# An antibody Fv against a looped surface of an Aliivibrio protein

The chemical problem was a site built largely from loops, where exposed backbone groups lay among hydrophobic side chains and scattered charges. A binder had to cover the greasy parts while finding partners for the polar atoms it buried. The target was a putative DNA-damage-inducible protein from Aliivibrio, possibly a single domain of it.

Target sequence: MIYFPYILYKNVLVIYTVNCEVIMRIEMILNSALLPKNGTALIQQEMECRVWQRYPDARIRLRKGTSNHLEIYAPKNDKEAANKLIEEMFNDAEEWLYV

Starting antibody Fv: VH: QVQLVQSGAEVKKPGSSVKVSCKASGYDFDDNNFHWVRQAPGQGLEWIGYIDTEYDVIEYNQKFKDKATITADESTNTAYMELSSLRSEDTAVYYCARLILNRSYWGQGTLVTVSS VL: DIQMTQSPSTLSASVGDRVTITCSASSSISWLHWYQQKPGKAPKLLIYTVSKLASGVPARFSGSGSGTEFTLTISSLQPDDFATYYCHQTQSDPLTFGQGTKVEVK

Predicted complex (target, then binder):
Amino acid sequence: MIYFPYILYKNVLVIYTVNCEVIMRIEMILNSALLPKNGTALIQQEMECRVWQRYPDARIRLRKGTSNHLEIYAPKNDKEAANKLIEEMFNDAEEWLYV
Amino acid sequence: QVQLVQSGAEVKKPGSSVKVSCKASGYDFDDNNFHWVRQAPGQGLEWIGYIDTEYDVIEYNQKFKDKATITADESTNTAYMELSSLRSEDTAVYYCARLILNRSYWGQGTLVTVSS
Amino acid sequence: DIQMTQSPSTLSASVGDRVTITCSASSSISWLHWYQQKPGKAPKLLIYTVSKLASGVPARFSGSGSGTEFTLTISSLQPDDFATYYCHQTQSDPLTFGQGTKVEVK
């Protein structure tokens, strides 16, 4: 519940906003068919490393399955930024996953 | 360098079974899975399934779930695929492969011919 | 299951031509790869993850696309490029291939 406390001073409305910190949630399903040895653990570690630098309270869940799927639960701009961050992570995969 | 060597060609009668082997060798090997892919004469590639020996995961294309049985022996770095109840339409080249996103290693293929 | 449909099925071309092959997926994917296969040989990986060249693959090969539509381009066809090309998705099991595109001498 968000509310806006305000103070009236000389007929000027001053609005203080209470910033609700949105906790980002990232849920990823990995198809392990093309993953190297320890691939799931390496992906978990790398995602935590990169995501927590910008979103330190983000909750990251990763599981194996029969598809590759990514869901990010966050406000629109943060969702777009996190999605790009994860895309860049996989673009760099030869440096940390496929060494 | 990684090499995949498959067992030799087989000629089988309908109703019989065949077991194809695929032995991986080479150092700097960092792939834990074996994929099986078939190619009927003059046709395209069909993915059969894979086995991940690190996690003991076996996944099949539903089309082949009652036809193929995939196993592996991690101690010899060898994968096997058994085809049961062979029919003439099972005639194909069967490949094993180790697929990593940016690299692929393929066996030479094993021709299985099913004829009466 | 994600169906992969290639176009054209067969393409006649000359050395030096620009060749374009398309691959259409039945649903949106991000994990799309291209393979080359010559007669009597196993497939060879050319491009992974839409647009990244595999090691040792000549720069005349390129890939592009997103969503459901993807393209393999050979900018100037060489004699070594007459082969069959397959797209392959690893988004979801079963890991399906396109039906193939044969590039042959005109």

Nothing was measured: the structures were models, and every effect on binding was a computational judgment of the modelled interface. Binder residues carry the prefix HC (heavy chain) or LC (light chain), numbered sequentially along each chain, and unprefixed residues belong to the target. Each mutant was made from, and compared with, the best design so far, called the working design.

## Around the target's S32–L34 loop

After LC T90L, the binder was predicted to lose affinity relative to the working design. In CDR-L3, the threonine had packed against target L34 and hydrogen-bonded through its backbone to N68. Leucine might seem a natural partner for another leucine, but the mutant could not be placed reliably on the target. Its extra length may have been hard to accommodate.

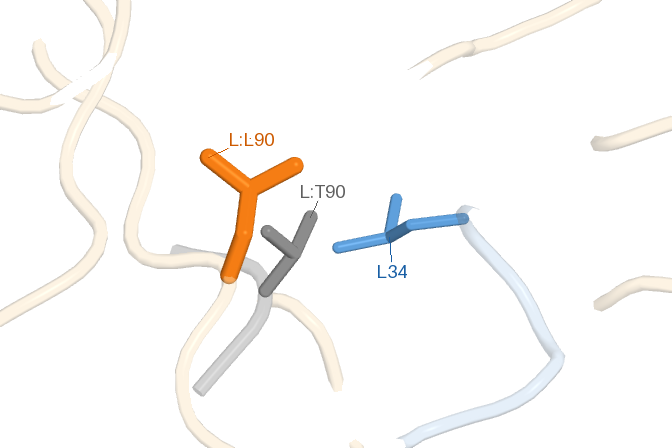
LC T90L beside target L34, with the old side chain in gray, the new one in orange and target residues in blue. Only one of the repeated predictions is pictured each time, with dashes for its possible hydrogen bonds; only those that persist from model to model count as bonds in the text.

In a word, the prediction for HC L101I was neutral. The CDR-H3 leucine had rested on target Y98. Isoleucine kept that contact, added packing on L34 and formed a backbone-to-backbone hydrogen bond with it. The additional contacts brought no clear advantage, so the working design kept leucine.

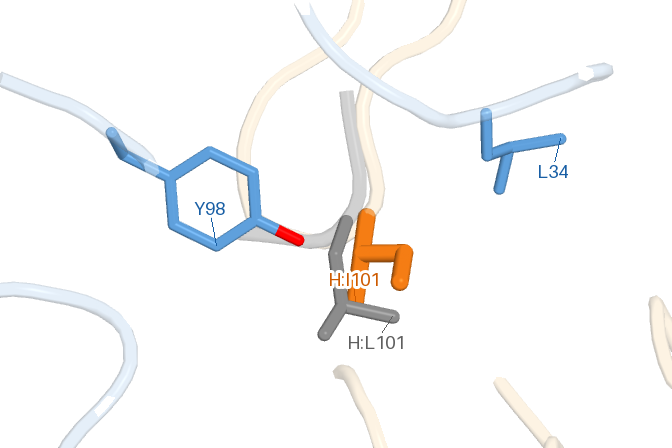
HC L101I with target L34 and Y98.

The binder carrying HC Y50L + LC T90I underperformed the working design in predicted binding. HC Y50, in CDR-H2, had covered target S32 and A33 and hydrogen-bonded to S32, while LC T90 had lain against L34. Both edits exchanged a hydroxyl-bearing side chain for a purely aliphatic one. No dependable pose emerged, and the loss could not be assigned to either edit.

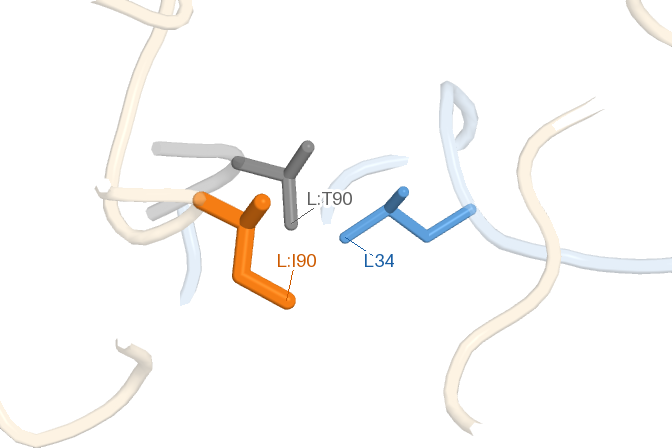
LC T90I next to target L34.

The HC N33R variant was expected to bind the target worse. This CDR-H1 asparagine had hydrogen-bonded to the backbone of target A33, a job well suited to a short, neutral amide. Arginine also donates hydrogen bonds, but it probably brought too much length and charge so close to the loop. The modelled complex was too uncertain to confirm this.

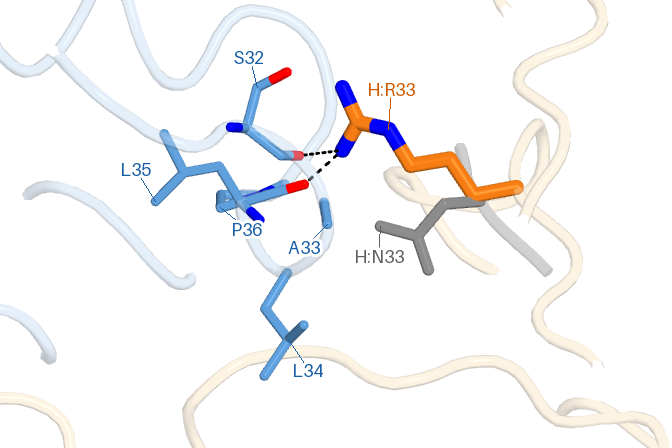
HC N33R alongside target S32, A33, L34, L35 and P36.

## The CDR3 loops and their neighbors

With HC L101K + LC Q91N came a large predicted loss in affinity, and the binding pose became uncertain. HC L101 had packed on target Y98, and LC Q91 had held the backbone of N68 through both its own backbone and its side chain. Lysine put a charge among mostly hydrophobic neighbors, while asparagine shortened the amide's reach. Either could have been costly.

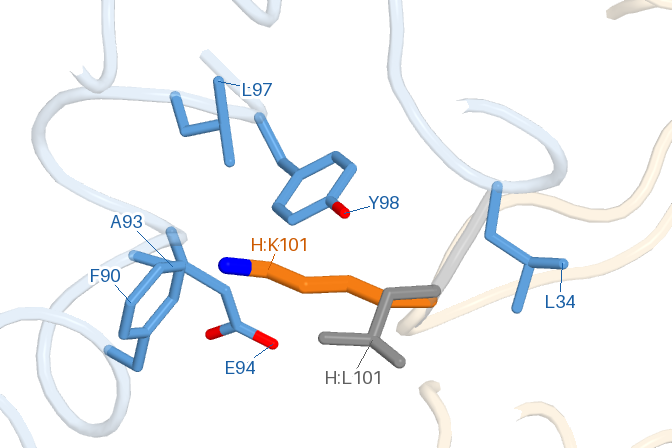
HC L101K, with the mutant laid onto the earlier design's pose, near target L34, F90, A93, E94, L97 and Y98.

The computed verdict on LC T90V was worse. Valine has nearly the shape of threonine, with a methyl in place of the hydroxyl, yet the model no longer settled on a convincing complex. Bulk alone therefore could not explain the trouble at this position. Nor could the old contacts, since valine could in principle pack on target L34 and make the same backbone bond to N68.

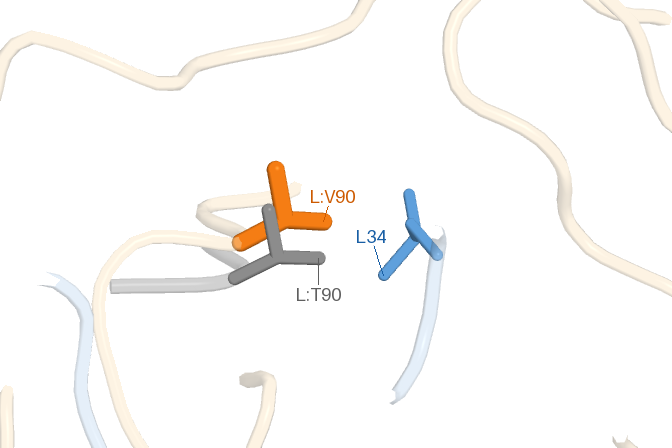
LC T90V beside target L34.

A binder bearing LC W31Y + LC D93T fell short of the working design in predicted binding. The CDR-L1 tryptophan had spanned target N68 and F90. LC D93 had hydrogen-bonded to N31, packed on T66 and paired with the T66 backbone. A smaller ring and the loss of the carboxylate were both plausible causes, but without a trustworthy pose neither could be singled out.

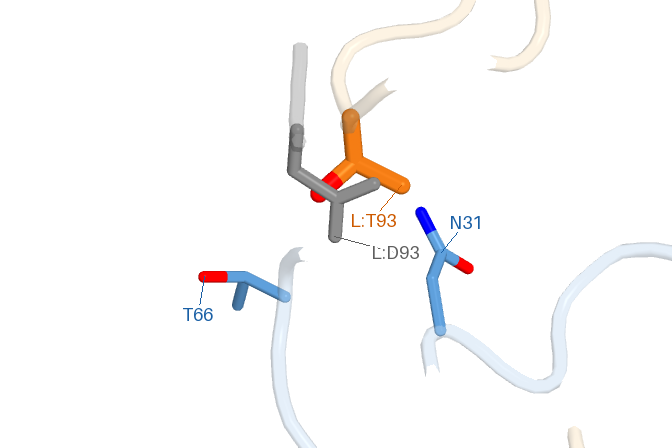
LC D93T with target N31 and T66.

The HC N102S variant was predicted to bind better and became the working design. The CDR-H3 asparagine had hydrogen-bonded to target E94 and packed on E94 and Y98. Serine kept a bond to E94 and bonded to Y98 through both side chain and backbone.

Its neighbors shifted too. HC R103 formed a salt bridge with E94, HC L101 moved from Y98 to F90, and HC D30 packed on K37. Meanwhile, LC Y48 lost its bond to E94 and HC L99 left L34. The gain plausibly came from this resettling of CDR-H3 as well as from the serine's own bonds.

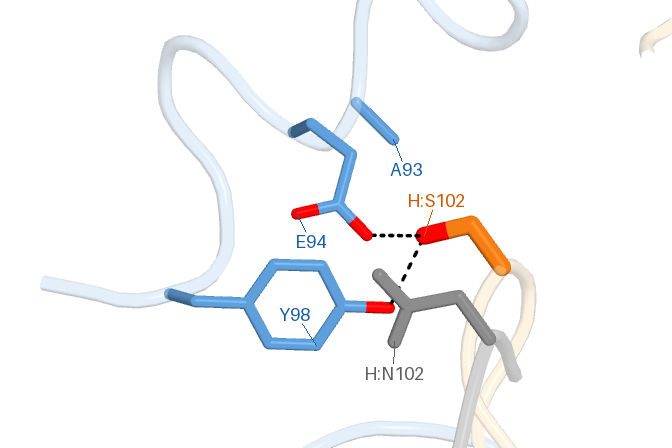
HC N102S near target A93, E94 and Y98.

## The heavy-chain loops and the hydrophobic patch

After HC N32Y + HC L101I, the model indicated a gain in affinity, and both edits were carried forward. In CDR-H1, HC N32 had only grazed target K37, whereas tyrosine packed on P36 and V99 and hydrogen-bonded to the V99 backbone. HC I101 retained leucine's F90 contact and backbone bond to L34, and also reached L97.

HC D31 took over from HC D30 in pairing with the K37 backbone and also packed on V99. HC L99 returned to L34, and HC I100 left Y98. Tyrosine was a tempting explanation, since HC L101I alone had been neutral, but that comparison predated HC N102S and did not separate the edits here.

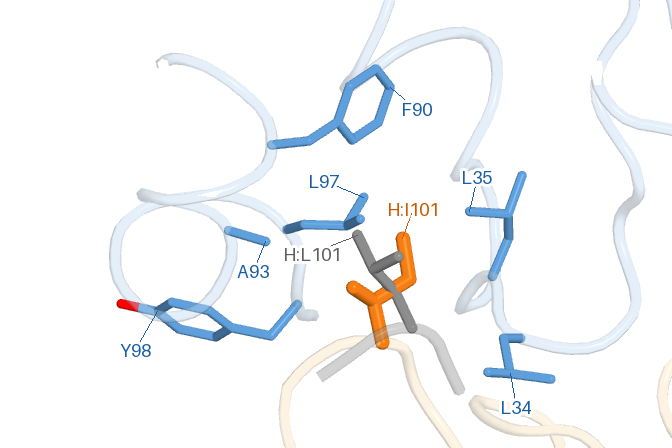
HC L101I among target L34, L35, F90, A93, L97 and Y98.

HC Y50F + LC T90A came out far worse in the prediction. Phenylalanine still packed on target A33, and alanine preserved both the L34 contact and the backbone bond to N68. HC S102 even regained a bond to E94 that had lapsed. Each edit removed a hydroxyl, which may have mattered within the antibody, but the interface contacts did not explain so large a loss.

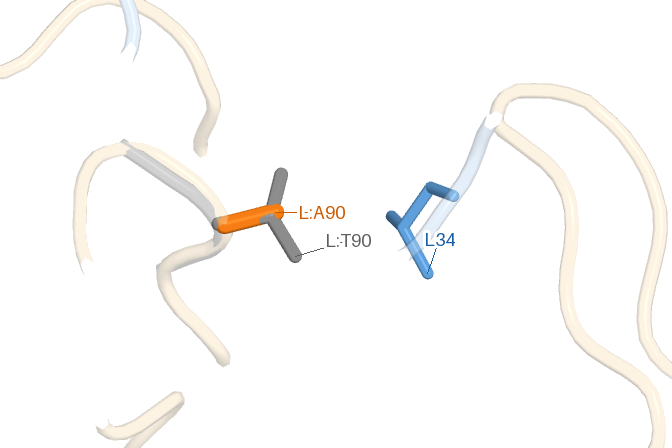
LC T90A against target L34.

Carrying HC I101M, the binder greatly underperformed the working design in modelled binding and had no well-defined pose. Isoleucine had packed on target F90 and L97 while its backbone bonded to L34. Methionine is hydrophobic too, but longer and more flexible. Since both leucine and isoleucine had been accommodated, the patch seemed to prefer a compact, branched side chain.

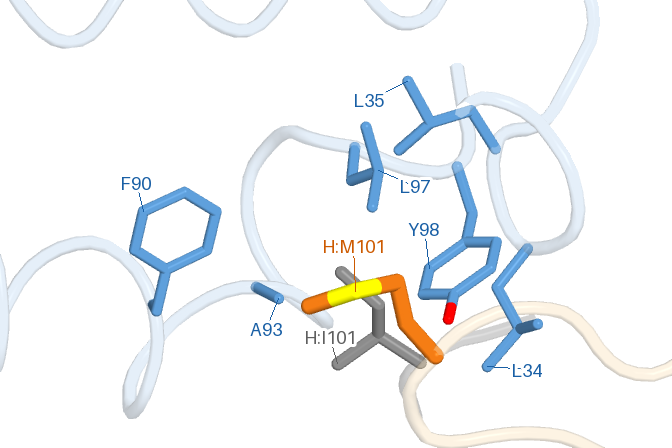
HC I101M with target L34, L35, F90, A93, L97 and Y98.

The HC F29I + HC I100T variant was computed to bind better and replaced the working design. HC position 29, in CDR-H1, had no lasting contact with the target before or after. HC I100 had only brushed L34 and L97, and threonine only brushed L34.

Elsewhere, HC D31 gained a salt bridge to K37 and HC S102 a bond to E94. HC I101 traded its backbone bond with L34 for packing on it, as HC L99 withdrew. The benefit was probably indirect, through the way the loops sat, and could not be divided between the edits.

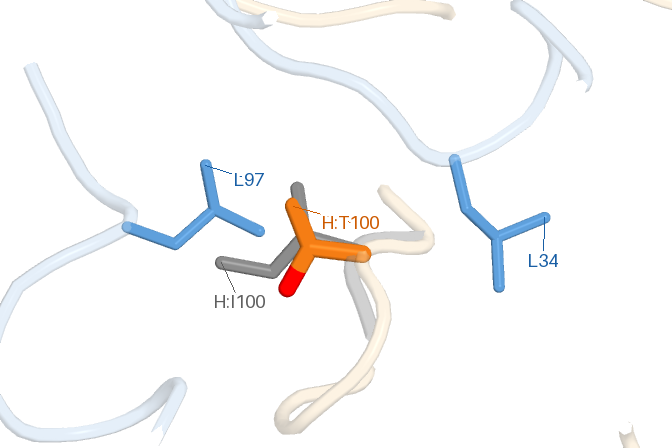
HC I100T near target L34 and L97.

## The rim from K37 to the target's C terminus

After HC D31E, predicted affinity dropped below that of the working design. Aspartate had combined a backbone bond and a salt bridge to target K37 with packing on V99. Glutamate kept only the backbone bond. HC D30 picked up the salt bridge, HC T53 replaced HC E54 against K37, and HC Y32 reached Y98, while HC I101 lost L97. The charge was unchanged, so the extra methylene probably spoiled the fit.

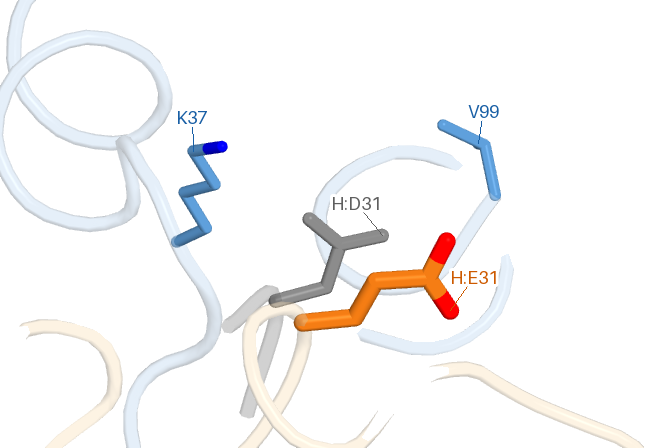
HC D31E with target K37 and V99.

The one-word forecast for HC T100I + HC S102Y was neutral. The restored isoleucine packed on target P36, where threonine had merely skimmed L34. Tyrosine gave up serine's hydrogen bond to E94 but packed on A93, E94 and L97 and bonded to the L97 backbone. HC L99 and HC I101 gained contacts with the L34–L35 stretch, while HC R103 lost its packing on E94. There was evidently room for a ring, but gains and losses appeared to cancel, and the pair was not kept.

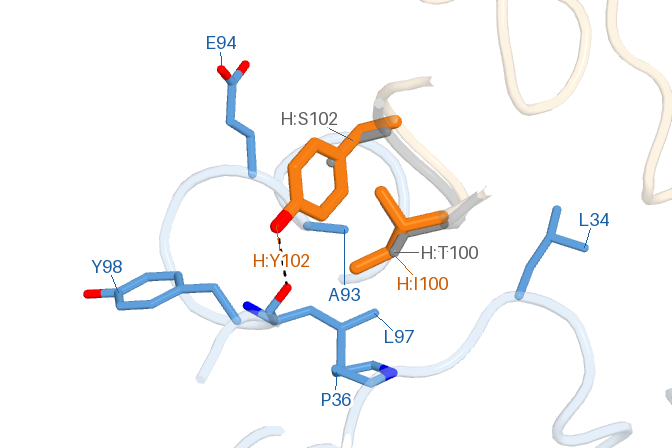
HC S102Y and HC T100I with target L34, P36, A93, E94, L97 and Y98.

The binder with HC Y32R + HC Y50H trailed the working design by a wide margin in predicted binding. Arginine scarcely reached target P36 and K37, losing tyrosine's packing and its bond to V99. Histidine kept the A33 contact but not S32. HC D31 lost its hold on V99 and the K37 backbone, and HC E54 left K37. New contacts from HC E59 and HC T100 did not compensate. A positive charge beside K37 may have contributed, though neither edit was isolated.

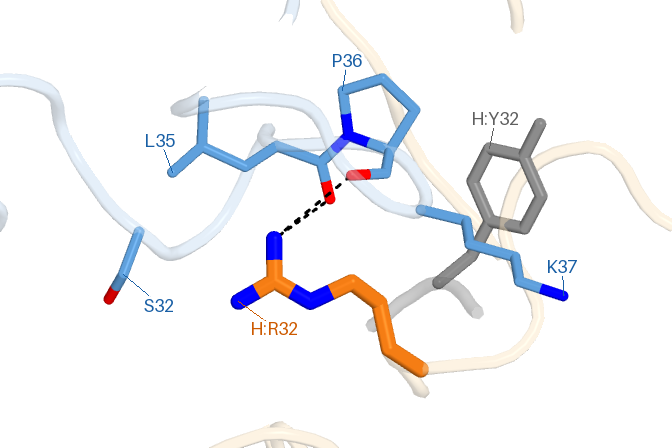
HC Y32R, with the old binder laid onto the new pose, near target S32, L35, P36 and K37.

## The light-chain face

The LC T49L + LC T90V variant was expected to bind about as well, leaving the working design unchanged. In CDR-L2, leucine exchanged threonine's hydrogen bond to target N91 for packing on F90. Valine reproduced LC T90's contacts with L34 and N68. On the heavy chain, the HC D31 salt bridge to K37 disappeared, and contacts around K37 and L34 were reshuffled. LC T90V alone had been unfavorable earlier, so either LC T49L or the intervening heavy-chain edits may have offset its cost.

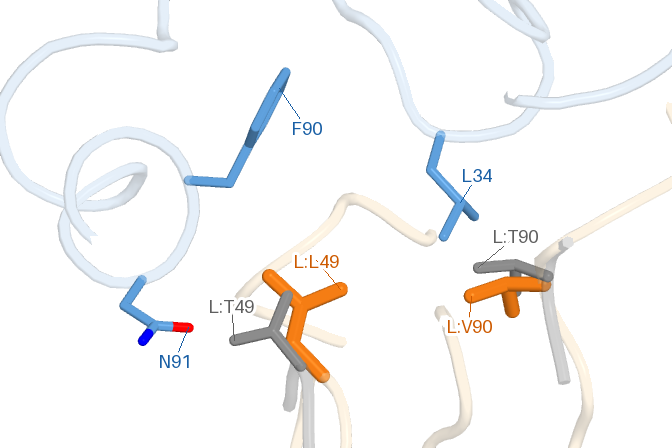
LC T90V and LC T49L with target L34, F90 and N91.

After LC Q91L + LC S92Y, the binder showed a steep predicted loss in affinity and could not be positioned with any certainty. LC Q91 had hydrogen-bonded to the backbone of target N68, and LC S92 had sat against S67. Leucine removed the side-chain amide, and tyrosine added a large ring. This polar loop probably favored the original close fit, although either edit could have been responsible.

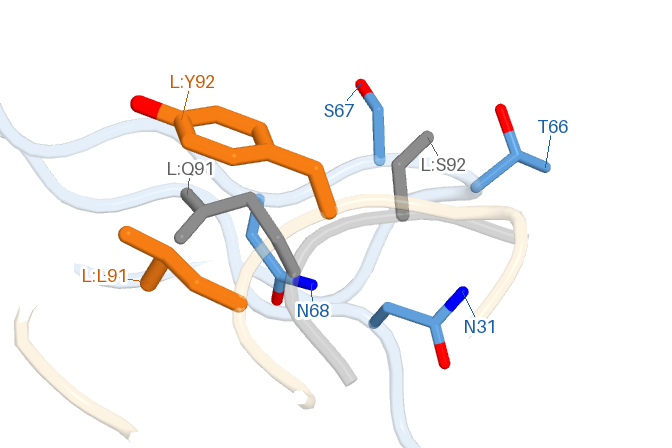
LC Q91L and LC S92Y near target N31, T66, S67 and N68.

HC Y32L + LC W31Q was, by prediction, far worse. Leucine made only glancing contact with target P36 and none with V99. Glutamine hardly touched N68 and lost the tryptophan's contact with F90. HC D31 also lost its salt bridge to K37 and its packing on V99, which new CDR-H3 contacts with Y98 did not offset. The smaller side chains seemed unable to span the surfaces that the two rings had covered, though their separate costs remained unknown.

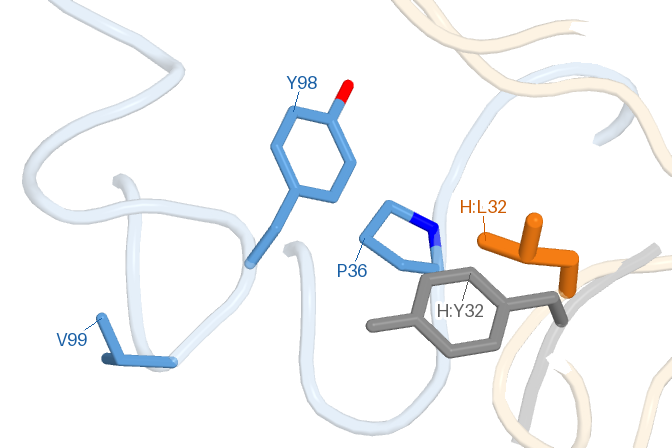
HC Y32L with target P36, Y98 and V99.

## The whole interface

The best design overall carried HC F29I + HC N32Y + HC I100T + HC L101I + HC N102S, with the light chain unchanged. Its interface was modelled with confidence, and it was predicted to bind far better than the starting design.

Final sequence: VH: QVQLVQSGAEVKKPGSSVKVSCKASGYDIDDYNFHWVRQAPGQGLEWIGYIDTEYDVIEYNQKFKDKATITADESTNTAYMELSSLRSEDTAVYYCARLTISRSYWGQGTLVTVSS VL: DIQMTQSPSTLSASVGDRVTITCSASSSISWLHWYQQKPGKAPKLLIYTVSKLASGVPARFSGSGSGTEFTLTISSLQPDDFATYYCHQTQSDPLTFGQGTKVEVK

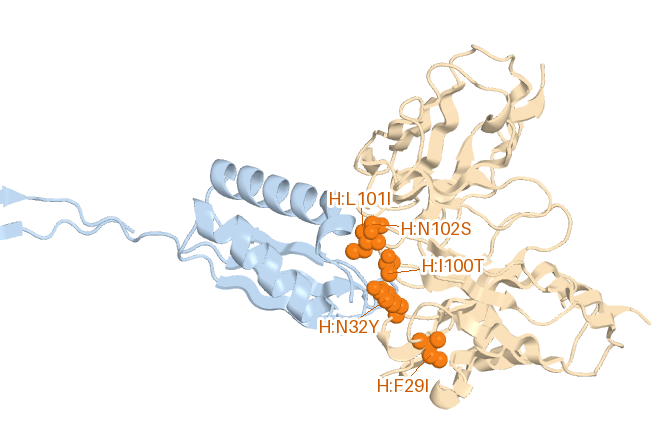
The final complex, with the target in pale blue, the binder in pale orange and side chains that differ from the start as orange spheres.

The predictions favored a compact, branched hydrophobe at HC 101, set among target L34, F90, A93 and L97. Beside it, HC S102 offered a hydrogen bond and HC R103 a positive charge to E94. At the rim, they favored the short carboxylate of HC D31 against K37 and the ring and hydroxyl of HC Y32 across P36 and V99. The S32–L35 loop was held by the short amide of HC N33, with HC H35 and HC Y50 against A33.

On the light chain, the favored designs kept the broad ring of LC W31 over N68 and F90. They also kept the polar run of LC T90, LC Q91, LC S92 and LC D93, which paired with the T66–N68 loop largely through backbone bonds.

The predictions argued against arginine at HC 33, glutamate at HC 31, methionine at HC 101 and a lone aliphatic replacement of LC T90. Paired edits also cautioned, with less certainty about each position, against replacing HC Y32, HC Y50, LC W31 or LC Q91. Extra contacts alone did not ensure a predicted gain, and the modelled site favored side chains of the right length and shape that preserved its backbone hydrogen bonds.